Interviewer: What is the target?

Designer: It is the UPF0235 protein Pla100_00900 from Pirellulaceae, possibly just one domain of it. The binder is a nanobody.

Interviewer: And the site?

Designer: Mostly strands and their adjoining loops, with a mix of charged, polar and hydrophobic side chains. Every structure and outcome here is computed, not measured.

Interviewer: The target sequence is: MSDVSFLSSYGPDAVLKVHATPGAKRESVGGVHDGALRVCVTAPADKGRANEAIIKAIAKSLCLKPRQIELTSGLTSRRKAFRIVDAPSDLSERLSQLLNPKP

The starting nanobody is: QVQLVESGGGLVQAGGSLRLSCAASGFLFNVVYWAWYRQAPGKEREWVAAISVKTGTTRYADSVKGRFTISRDNAKNTVYLQMNSLKPEDTAVYYCNVQRNTDDFDPEQYWGQGTQVTVSA

Here is the predicted structure of the unmutated complex.
Amino acid sequence: MSDVSFLSSYGPDAVLKVHATPGAKRESVGGVHDGALRVCVTAPADKGRANEAIIKAIAKSLCLKPRQIELTSGLTSRRKAFRIVDAPSDLSERLSQLLNPKP
Amino acid sequence: QVQLVESGGGLVQAGGSLRLSCAASGFLFNVVYWAWYRQAPGKEREWVAAISVKTGTTRYADSVKGRFTISRDNAKNTVYLQMNSLKPEDTAVYYCNVQRNTDDFDPEQYWGQGTQVTVSA
Repeated sequence: MSDVSFLSSYGPDAVLKVHATPGAKRESVGGVHDGALRVCVTAPADKGRANEAIIKAIAKSLCLKPRQIELTSGLTSRRKAFRIVDAPSDLSERLSQLLNPKP
Repeated sequence: QVQLVESGGGLVQAGGSLRLSCAASGFLFNVVYWAWYRQAPGKEREWVAAISVKTGTTRYADSVKGRFTISRDNAKNTVYLQMNSLKPEDTAVYYCNVQRNTDDFDPEQYWGQGTQVTVSA
């Protein structure tokens, strides 16, 4: 059940829907919340710092470069969308593996 | 009401050039990308080129790199596609596309009606 409905293709790019939790106790990327990838970062809800931390966490978890990831929606919202510039062809598979860890 | 109107299409011999234009009418805010797509008969629409509004960075499909140039007029809501060294396989309807940020979680897209480019051998 690797439904990645929160990842969409846009030409050579993809758009990733995220539900963000700033100020969390630990950084984590994984799970699905309200139709979006759950991302927790320890950075405070200062919109500049939290968004930067979210980008870095996504990049690390999906083996992307941070500069590939741009916020496109939700500057001050927990419900955010990120464009992944020049998305690798196996991005959906990487995301499915992240979401489907061994029990 | 946003409308994208393409122009500049036509018939050209292989090796020739055409310049497409796309003008936006109406209020268009928070644009992140302008892009060109094309659709040949019997094929799916494919991405051709894009330009980032914020950075001006241009990107191209491999099939058109070195032959096509996308550009934007900063003073107008207009983008261009300069197409050089045209080949018969470039024959398609060319569509202008705009992508904008929204607060609604999903980016919005706007499409033009298309302009025909026909490249004869």

Numbering is sequential along each chain, without an antibody scheme. What happens in the first round, with p.Asp103Ser in CDR3?

Designer: It is level with the start by the score, so it is not kept. The binder's Asp103 has no steady contact, and serine only grazes the target's Ser73, so little seems to be at stake.

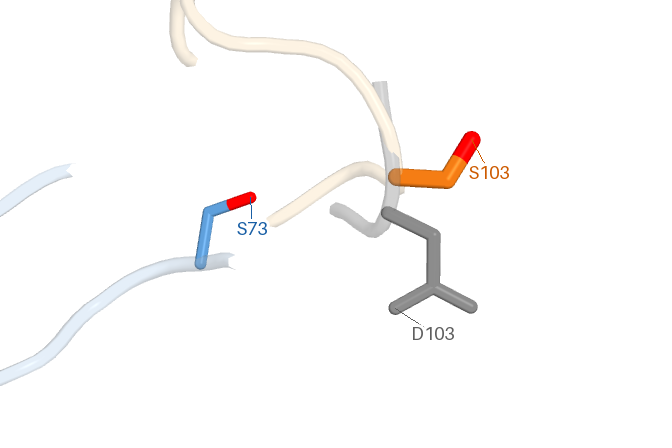
p.Asp103Ser near target Ser73, with the old side chain gray, the new one orange and target residues blue. The close-ups each come from a single predicted structure, whose polar contacts are dashed; some don't hold up in repeat predictions, and the text doesn't count them.

Interviewer: What about p.Tyr33His, in CDR1?

Designer: It is superior by the score and becomes the best design so far. Tyrosine hydrogen-bonds to the target's Glu70 and packs against its Arg83; the smaller histidine keeps only the packing. The binder's Arg59 also comes close to the like-charged Arg83. Neither change explains the gain.

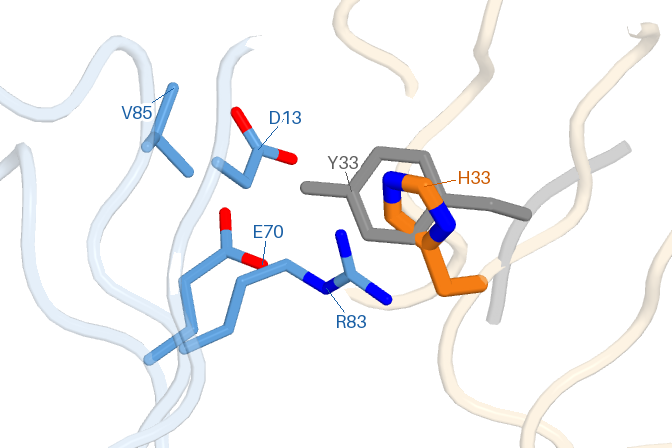
p.Tyr33His with target Asp13, Glu70, Arg83 and Val85.

Interviewer: How does p.Asn101His + p.Pro107Leu fare, both in CDR3?

Designer: The pair is far superior by the score, and both carry forward. Asn101 hydrogen-bonds to the target's backbone at Ser73 and Gly74; histidine bonds to its Thr72 instead, still packing on Thr72 and Ser73. Pro107 rests on target Ser73 and Ala81, whereas leucine reaches Tyr10 and Val15, a natural hydrophobic match. The binder's Gln99 also gains packing on Tyr10, and its Arg59 moves clear of Arg83, though its Val32 and Trp47 each lose a contact. This round cannot divide the credit.

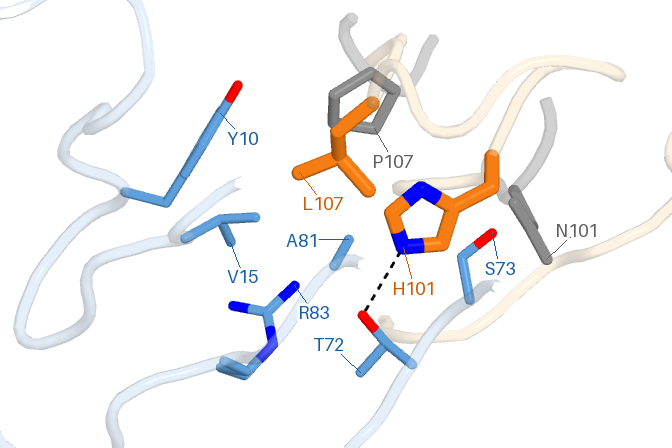
p.Asn101His + p.Pro107Leu with target Tyr10, Val15, Thr72, Ser73 and Ala81, the old binder overlaid on the new pose.

Interviewer: And p.Arg59His, in CDR2?

Designer: By the score it is far inferior, so arginine stays. Arg59 forms salt bridges with the target's Asp13 and Asp86 and lies against its Val85. With histidine, no reliable binding arrangement is predicted. A shorter, mostly neutral side chain probably cannot serve both aspartates.

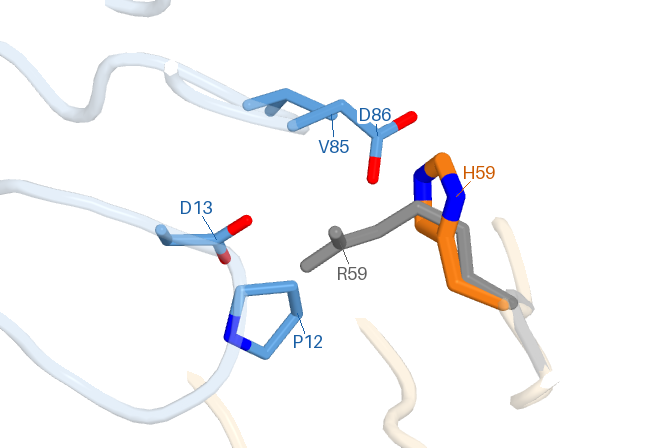
p.Arg59His overlaid on the earlier design's pose, with target Asp13, Val85 and Asp86.

Interviewer: What does p.Ser52Arg do, also in CDR2?

Designer: It is inferior by the score and is dropped. Serine hydrogen-bonds to the target's Glu70; arginine packs against that residue and forms a salt bridge, while the binder's Asp103 and Asp104 gain hydrogen bonds. The contacts don't account for the loss, though confining a long, flexible side chain may carry a cost.

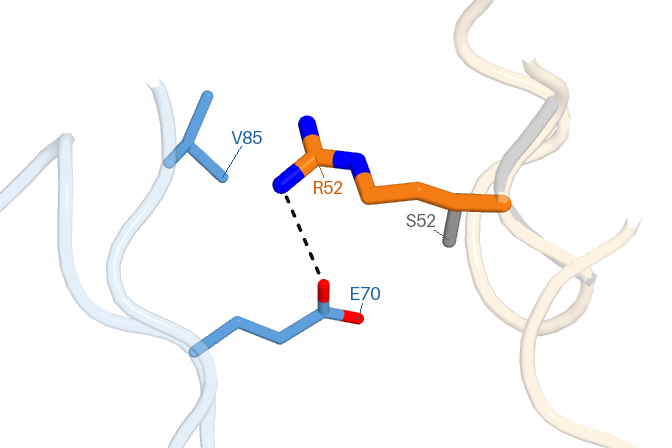
p.Ser52Arg with target Glu70 and Val85.

Interviewer: What of p.Arg59Lys?

Designer: Lysine is far inferior by the score and is rejected. The bridges to target Asp13 and Asp86 give way to an uncertain pose. Positive charge alone appears insufficient: arginine's broad guanidinium group can share hydrogen bonds between acids in a way lysine's compact tip may not.

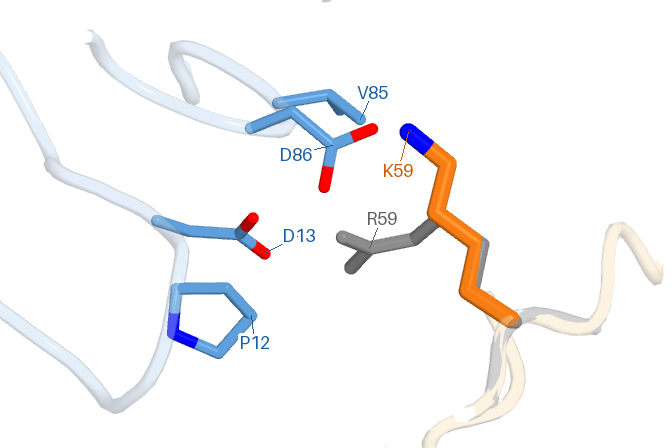
p.Arg59Lys overlaid on the earlier design's pose, with target Asp13, Val85 and Asp86.

Interviewer: How about p.Phe105Val, in CDR3?

Designer: The score is about the same, and phenylalanine remains. Its ring lies against the target's Lys17, Arg79 and Lys80, whose long side chains offer nonpolar surface. Valine loses Lys80 but keeps the other two, which apparently suffices to match it.

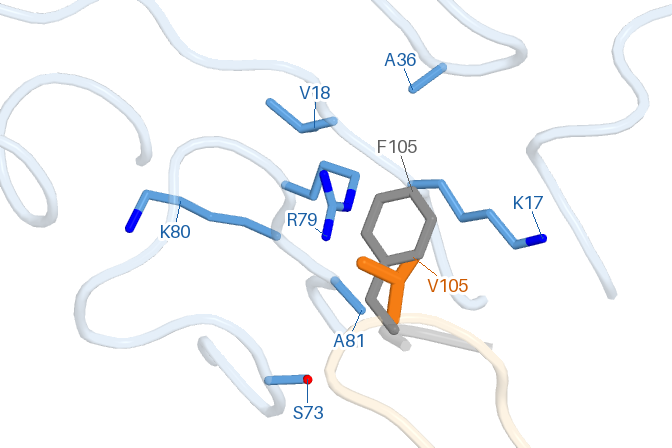
p.Phe105Val with target Lys17, Arg79 and Lys80.

Interviewer: And p.His33Lys + p.Phe105Tyr?

Designer: Together they are far inferior by the score, and neither is kept. Beforehand, His33 packs on target Arg83, and Phe105 on target Lys17, Arg79 and Lys80; afterwards the binder cannot be placed with confidence. Lysine might repel Arg83, or tyrosine's hydroxyl might fit poorly, but this round cannot separate them.

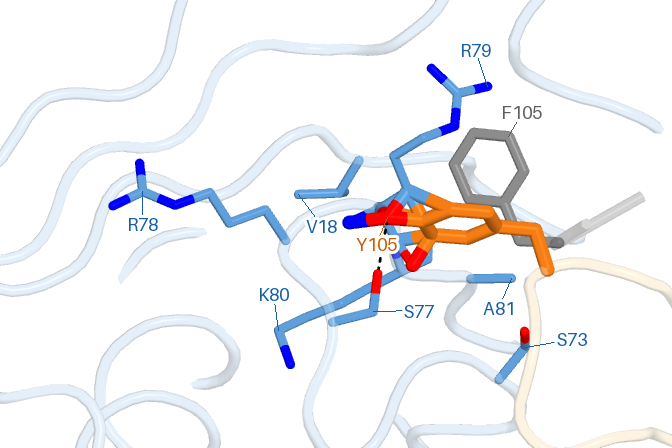
p.Phe105Tyr with target Val18, Arg79, Lys80 and Ala81.

Interviewer: What comes of p.Phe105Trp?

Designer: Tryptophan is superior by the score, giving a new best design so far. It keeps phenylalanine's partners, extends to the target's Val18, His19, Asp34 and Ala36, and hydrogen-bonds to the backbone of Val18 and Lys80. The larger ring, which has its own hydrogen-bond donor, probably fills this patch more completely. The binder's Asp104 also gains bonds to target Ser73 and Ser77, and its Val32 regains packing on Thr72.

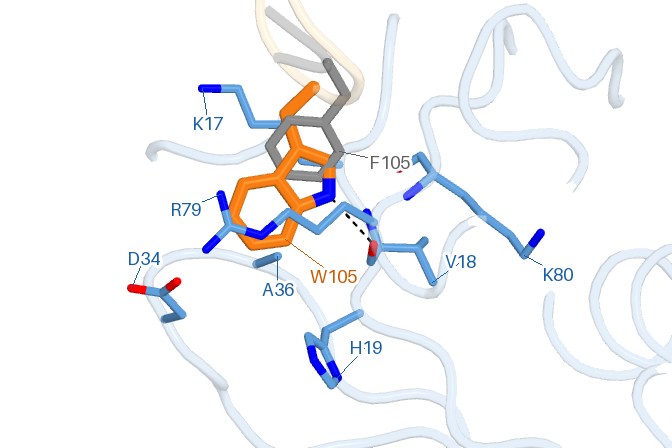
p.Phe105Trp with target Lys17, Val18, His19, Asp34, Ala36, Arg79 and Lys80.

Interviewer: What about p.His33Lys alone?

Designer: That is far inferior by the score, so histidine stays. Its packing on target Arg83 is replaced by no dependable pose. Tyrosine and histidine both offer that arginine a flat ring, while lysine brings a like charge, a plausible cause. It could also explain the earlier pair's result, leaving tyrosine at 105 unjudged.

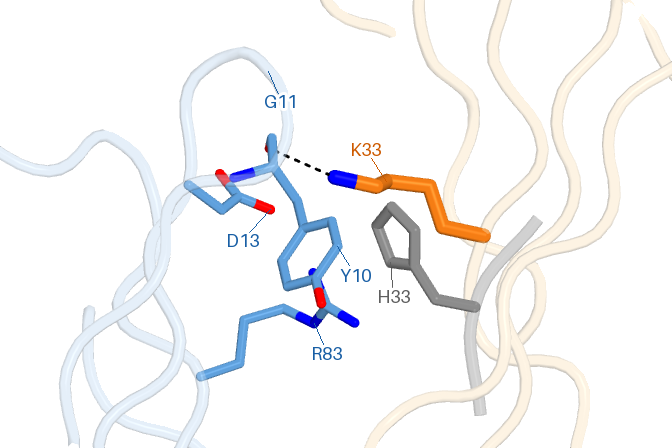
p.His33Lys with target Tyr10, Gly11, Asp13 and Arg83.

Interviewer: And p.Arg59Met?

Designer: Far inferior by the score, and discarded; the prediction settles on no convincing complex. Methionine could in principle pack on target Val85, but cannot form salt bridges with Asp13 and Asp86. Alongside histidine and lysine, it suggests this position needs arginine's reach, charge and shape together.

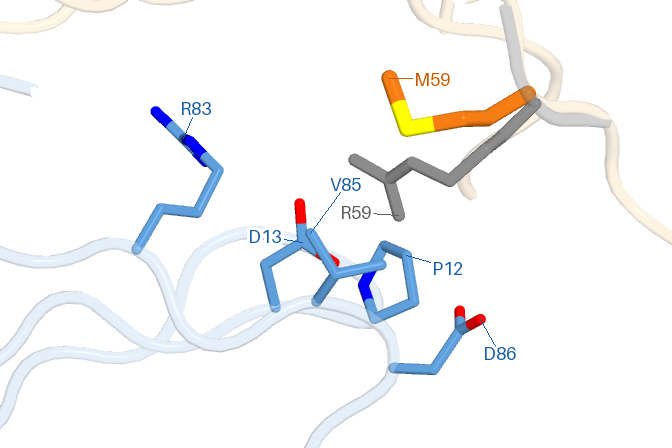
p.Arg59Met overlaid on the earlier design's pose, with target Asp13, Val85 and Asp86.

Interviewer: How does p.Gln99Thr + p.Trp105Gln turn out, both in CDR3?

Designer: The score puts it far inferior, so both are dropped. Gln99 packs on the target's Tyr10 and hydrogen-bonds to its Arg83, while Trp105 covers the patch around target Lys17 and Lys80. The variant has no trustworthy pose. Threonine may be too short, or glutamine a poor substitute for the ring; either or both could be responsible.

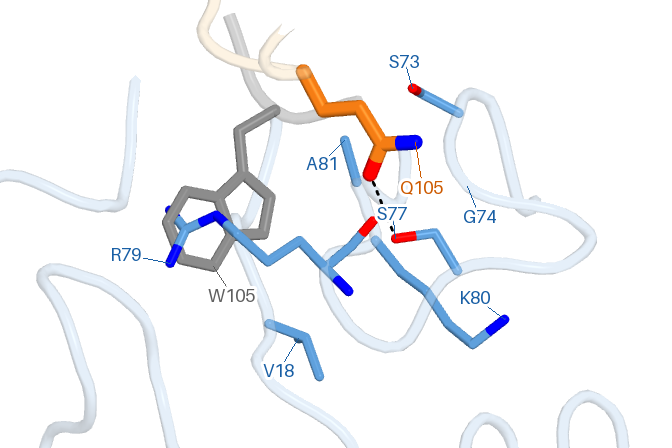
p.Trp105Gln with target Val18, Arg79, Lys80 and Ala81.

Interviewer: What about p.His33Tyr + p.Asp103Asn?

Designer: They roughly tie with the best design so far, which stands. Tyrosine keeps the packing on target Arg83 and recovers its bond to Glu70, but the binder's Ser52 loses its own bond there, among other small shifts. Position 103 keeps its backbone bond to target Ser73. Histidine's earlier advantage may therefore depend on the surrounding residues.

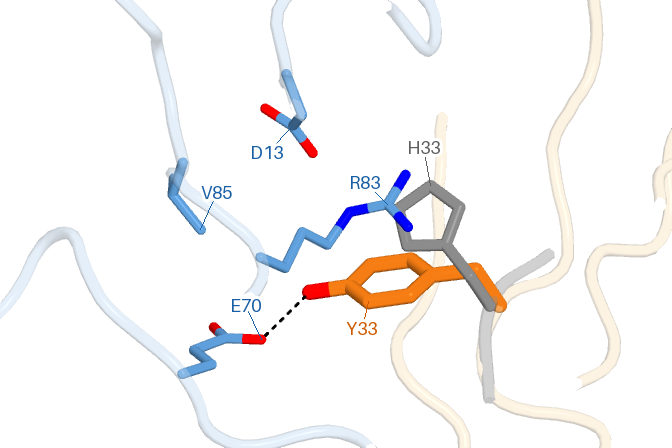
p.His33Tyr with target Asp13, Glu70, Arg83 and Val85.

Interviewer: And p.Asp103Asn by itself?

Designer: It makes no real difference by the score, and aspartate stays. Both residues bond to target Ser73 through their own backbone, which probably explains why the side chain matters so little.

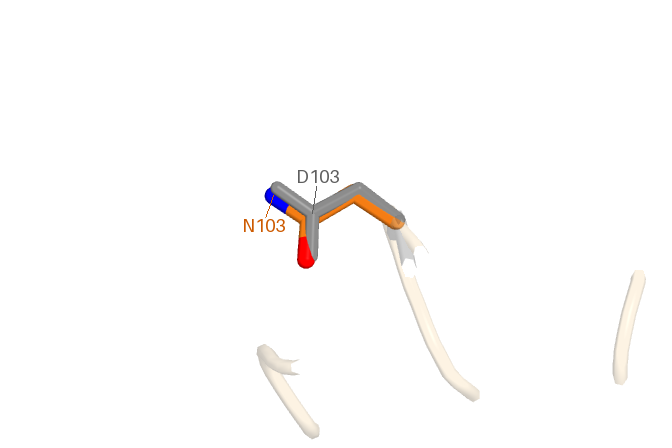
p.Asp103Asn, with no target residue near enough to be drawn.

Interviewer: How does p.Lys54Leu do, in CDR2?

Designer: It comes out about even by the score and is not adopted. Lysine hydrogen-bonds to the backbone of target Leu71, whereas leucine packs on the neighbouring Thr72. One modest contact seems to replace another.

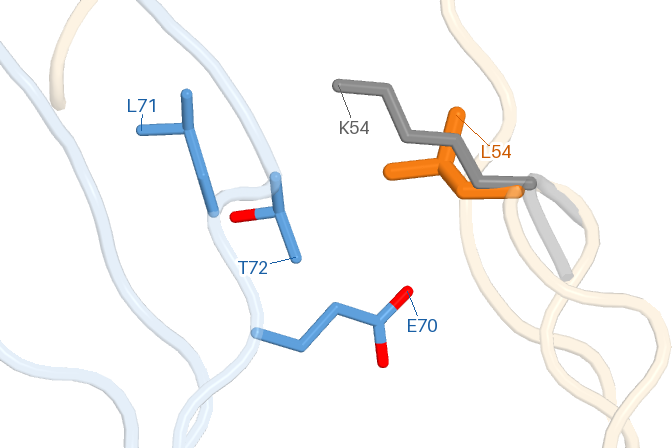
p.Lys54Leu with target Glu70, Leu71 and Thr72.

Interviewer: What happens with p.His101Asn + p.Asp103Asn?

Designer: This variant is far inferior by the score and is set aside. His101 bonds to target Thr72 and packs on Thr72 and Ser73; asparagine manages only a bond to Thr72's backbone. Position 103 loses its Ser73 bond, and the binder's Val32, Ser52 and Lys54 lose contacts too. Since p.Asp103Asn alone is neutral, the loss points to position 101, where the ring may steady the binder along this strand.

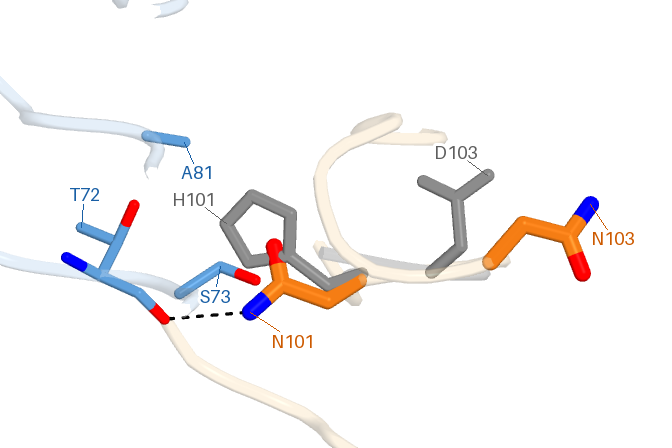
p.His101Asn + p.Asp103Asn with target Thr72, Ser73 and Ala81.

Interviewer: And p.Asp106Glu, in CDR3?

Designer: The score is essentially unchanged, so Asp106 remains. Either acid forms a salt bridge with the target's Lys17, whose flexibility probably accommodates the extra length.

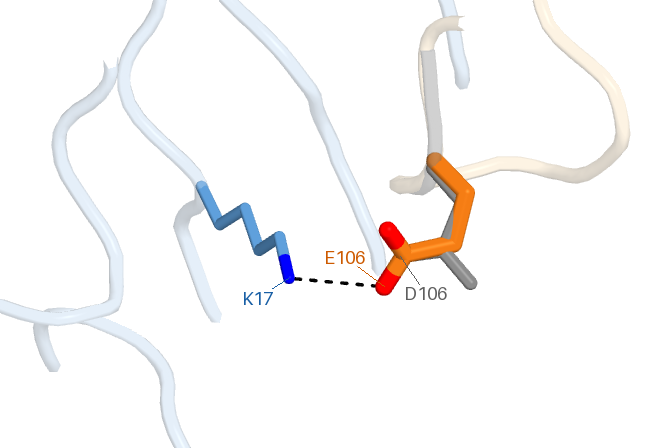
p.Asp106Glu with target Lys17.

Interviewer: What about p.Leu107Pro?

Designer: Proline is far inferior by the score, and leucine stays. Leucine packs on the target's Tyr10, while proline sits against its Ser73. The binder's Gln99 also loses Tyr10, and its His101 trades the Thr72 bond for contacts with Gly74. This isolates leucine's contribution, which probably combines hydrophobic packing with a loop shape that positions its neighbours.

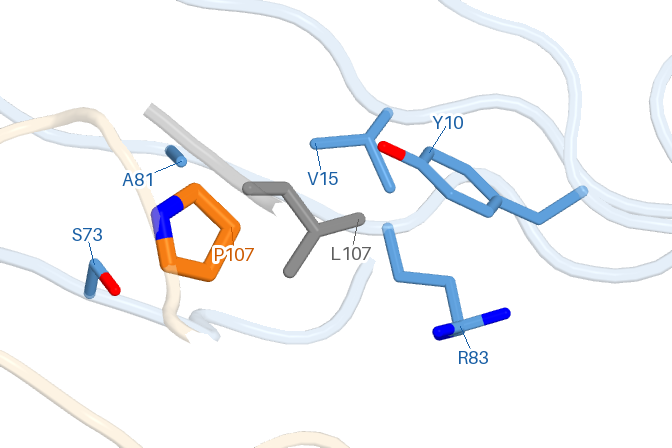
p.Leu107Pro with target Tyr10, Val15, Ser73 and Ala81.

Interviewer: Which design is best overall?

Designer: The one carrying p.Tyr33His + p.Asn101His + p.Phe105Trp + p.Pro107Leu. It is far superior to the start by the score, and its interface is predicted with confidence.

Its sequence is: QVQLVESGGGLVQAGGSLRLSCAASGFLFNVVHWAWYRQAPGKEREWVAAISVKTGTTRYADSVKGRFTISRDNAKNTVYLQMNSLKPEDTAVYYCNVQRHTDDWDLEQYWGQGTQVTVSA

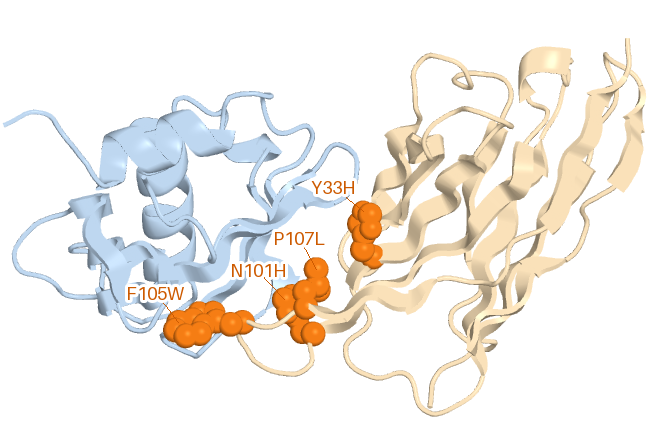
The whole final complex, with the target pale blue, the binder pale orange and side chains that differ from the start as orange spheres.

Interviewer: So what does this target want from a binder?

Designer: The predictions favor arginine at binder position 59, spanning the target's Asp13 and Asp86. In CDR3 they favor histidine at 101 against target Thr72 and Ser73, leucine at 107 against target Tyr10, and tryptophan at 105 across the patch around target Lys17, Val18 and Lys80. Binder position 33 suits a ring, histidine or tyrosine, against target Arg83, and 52 does better with a small serine beside target Glu70.

There is latitude at binder positions 54 and 103, and either acid serves at 106. The predictions argue against histidine, lysine or methionine at 59, lysine at 33, arginine at 52, proline at 107, probably asparagine at 101, and threonine at 99 combined with glutamine at 105. They favor side chains whose shape fits the site, since a matching charge alone does not ensure better predicted binding.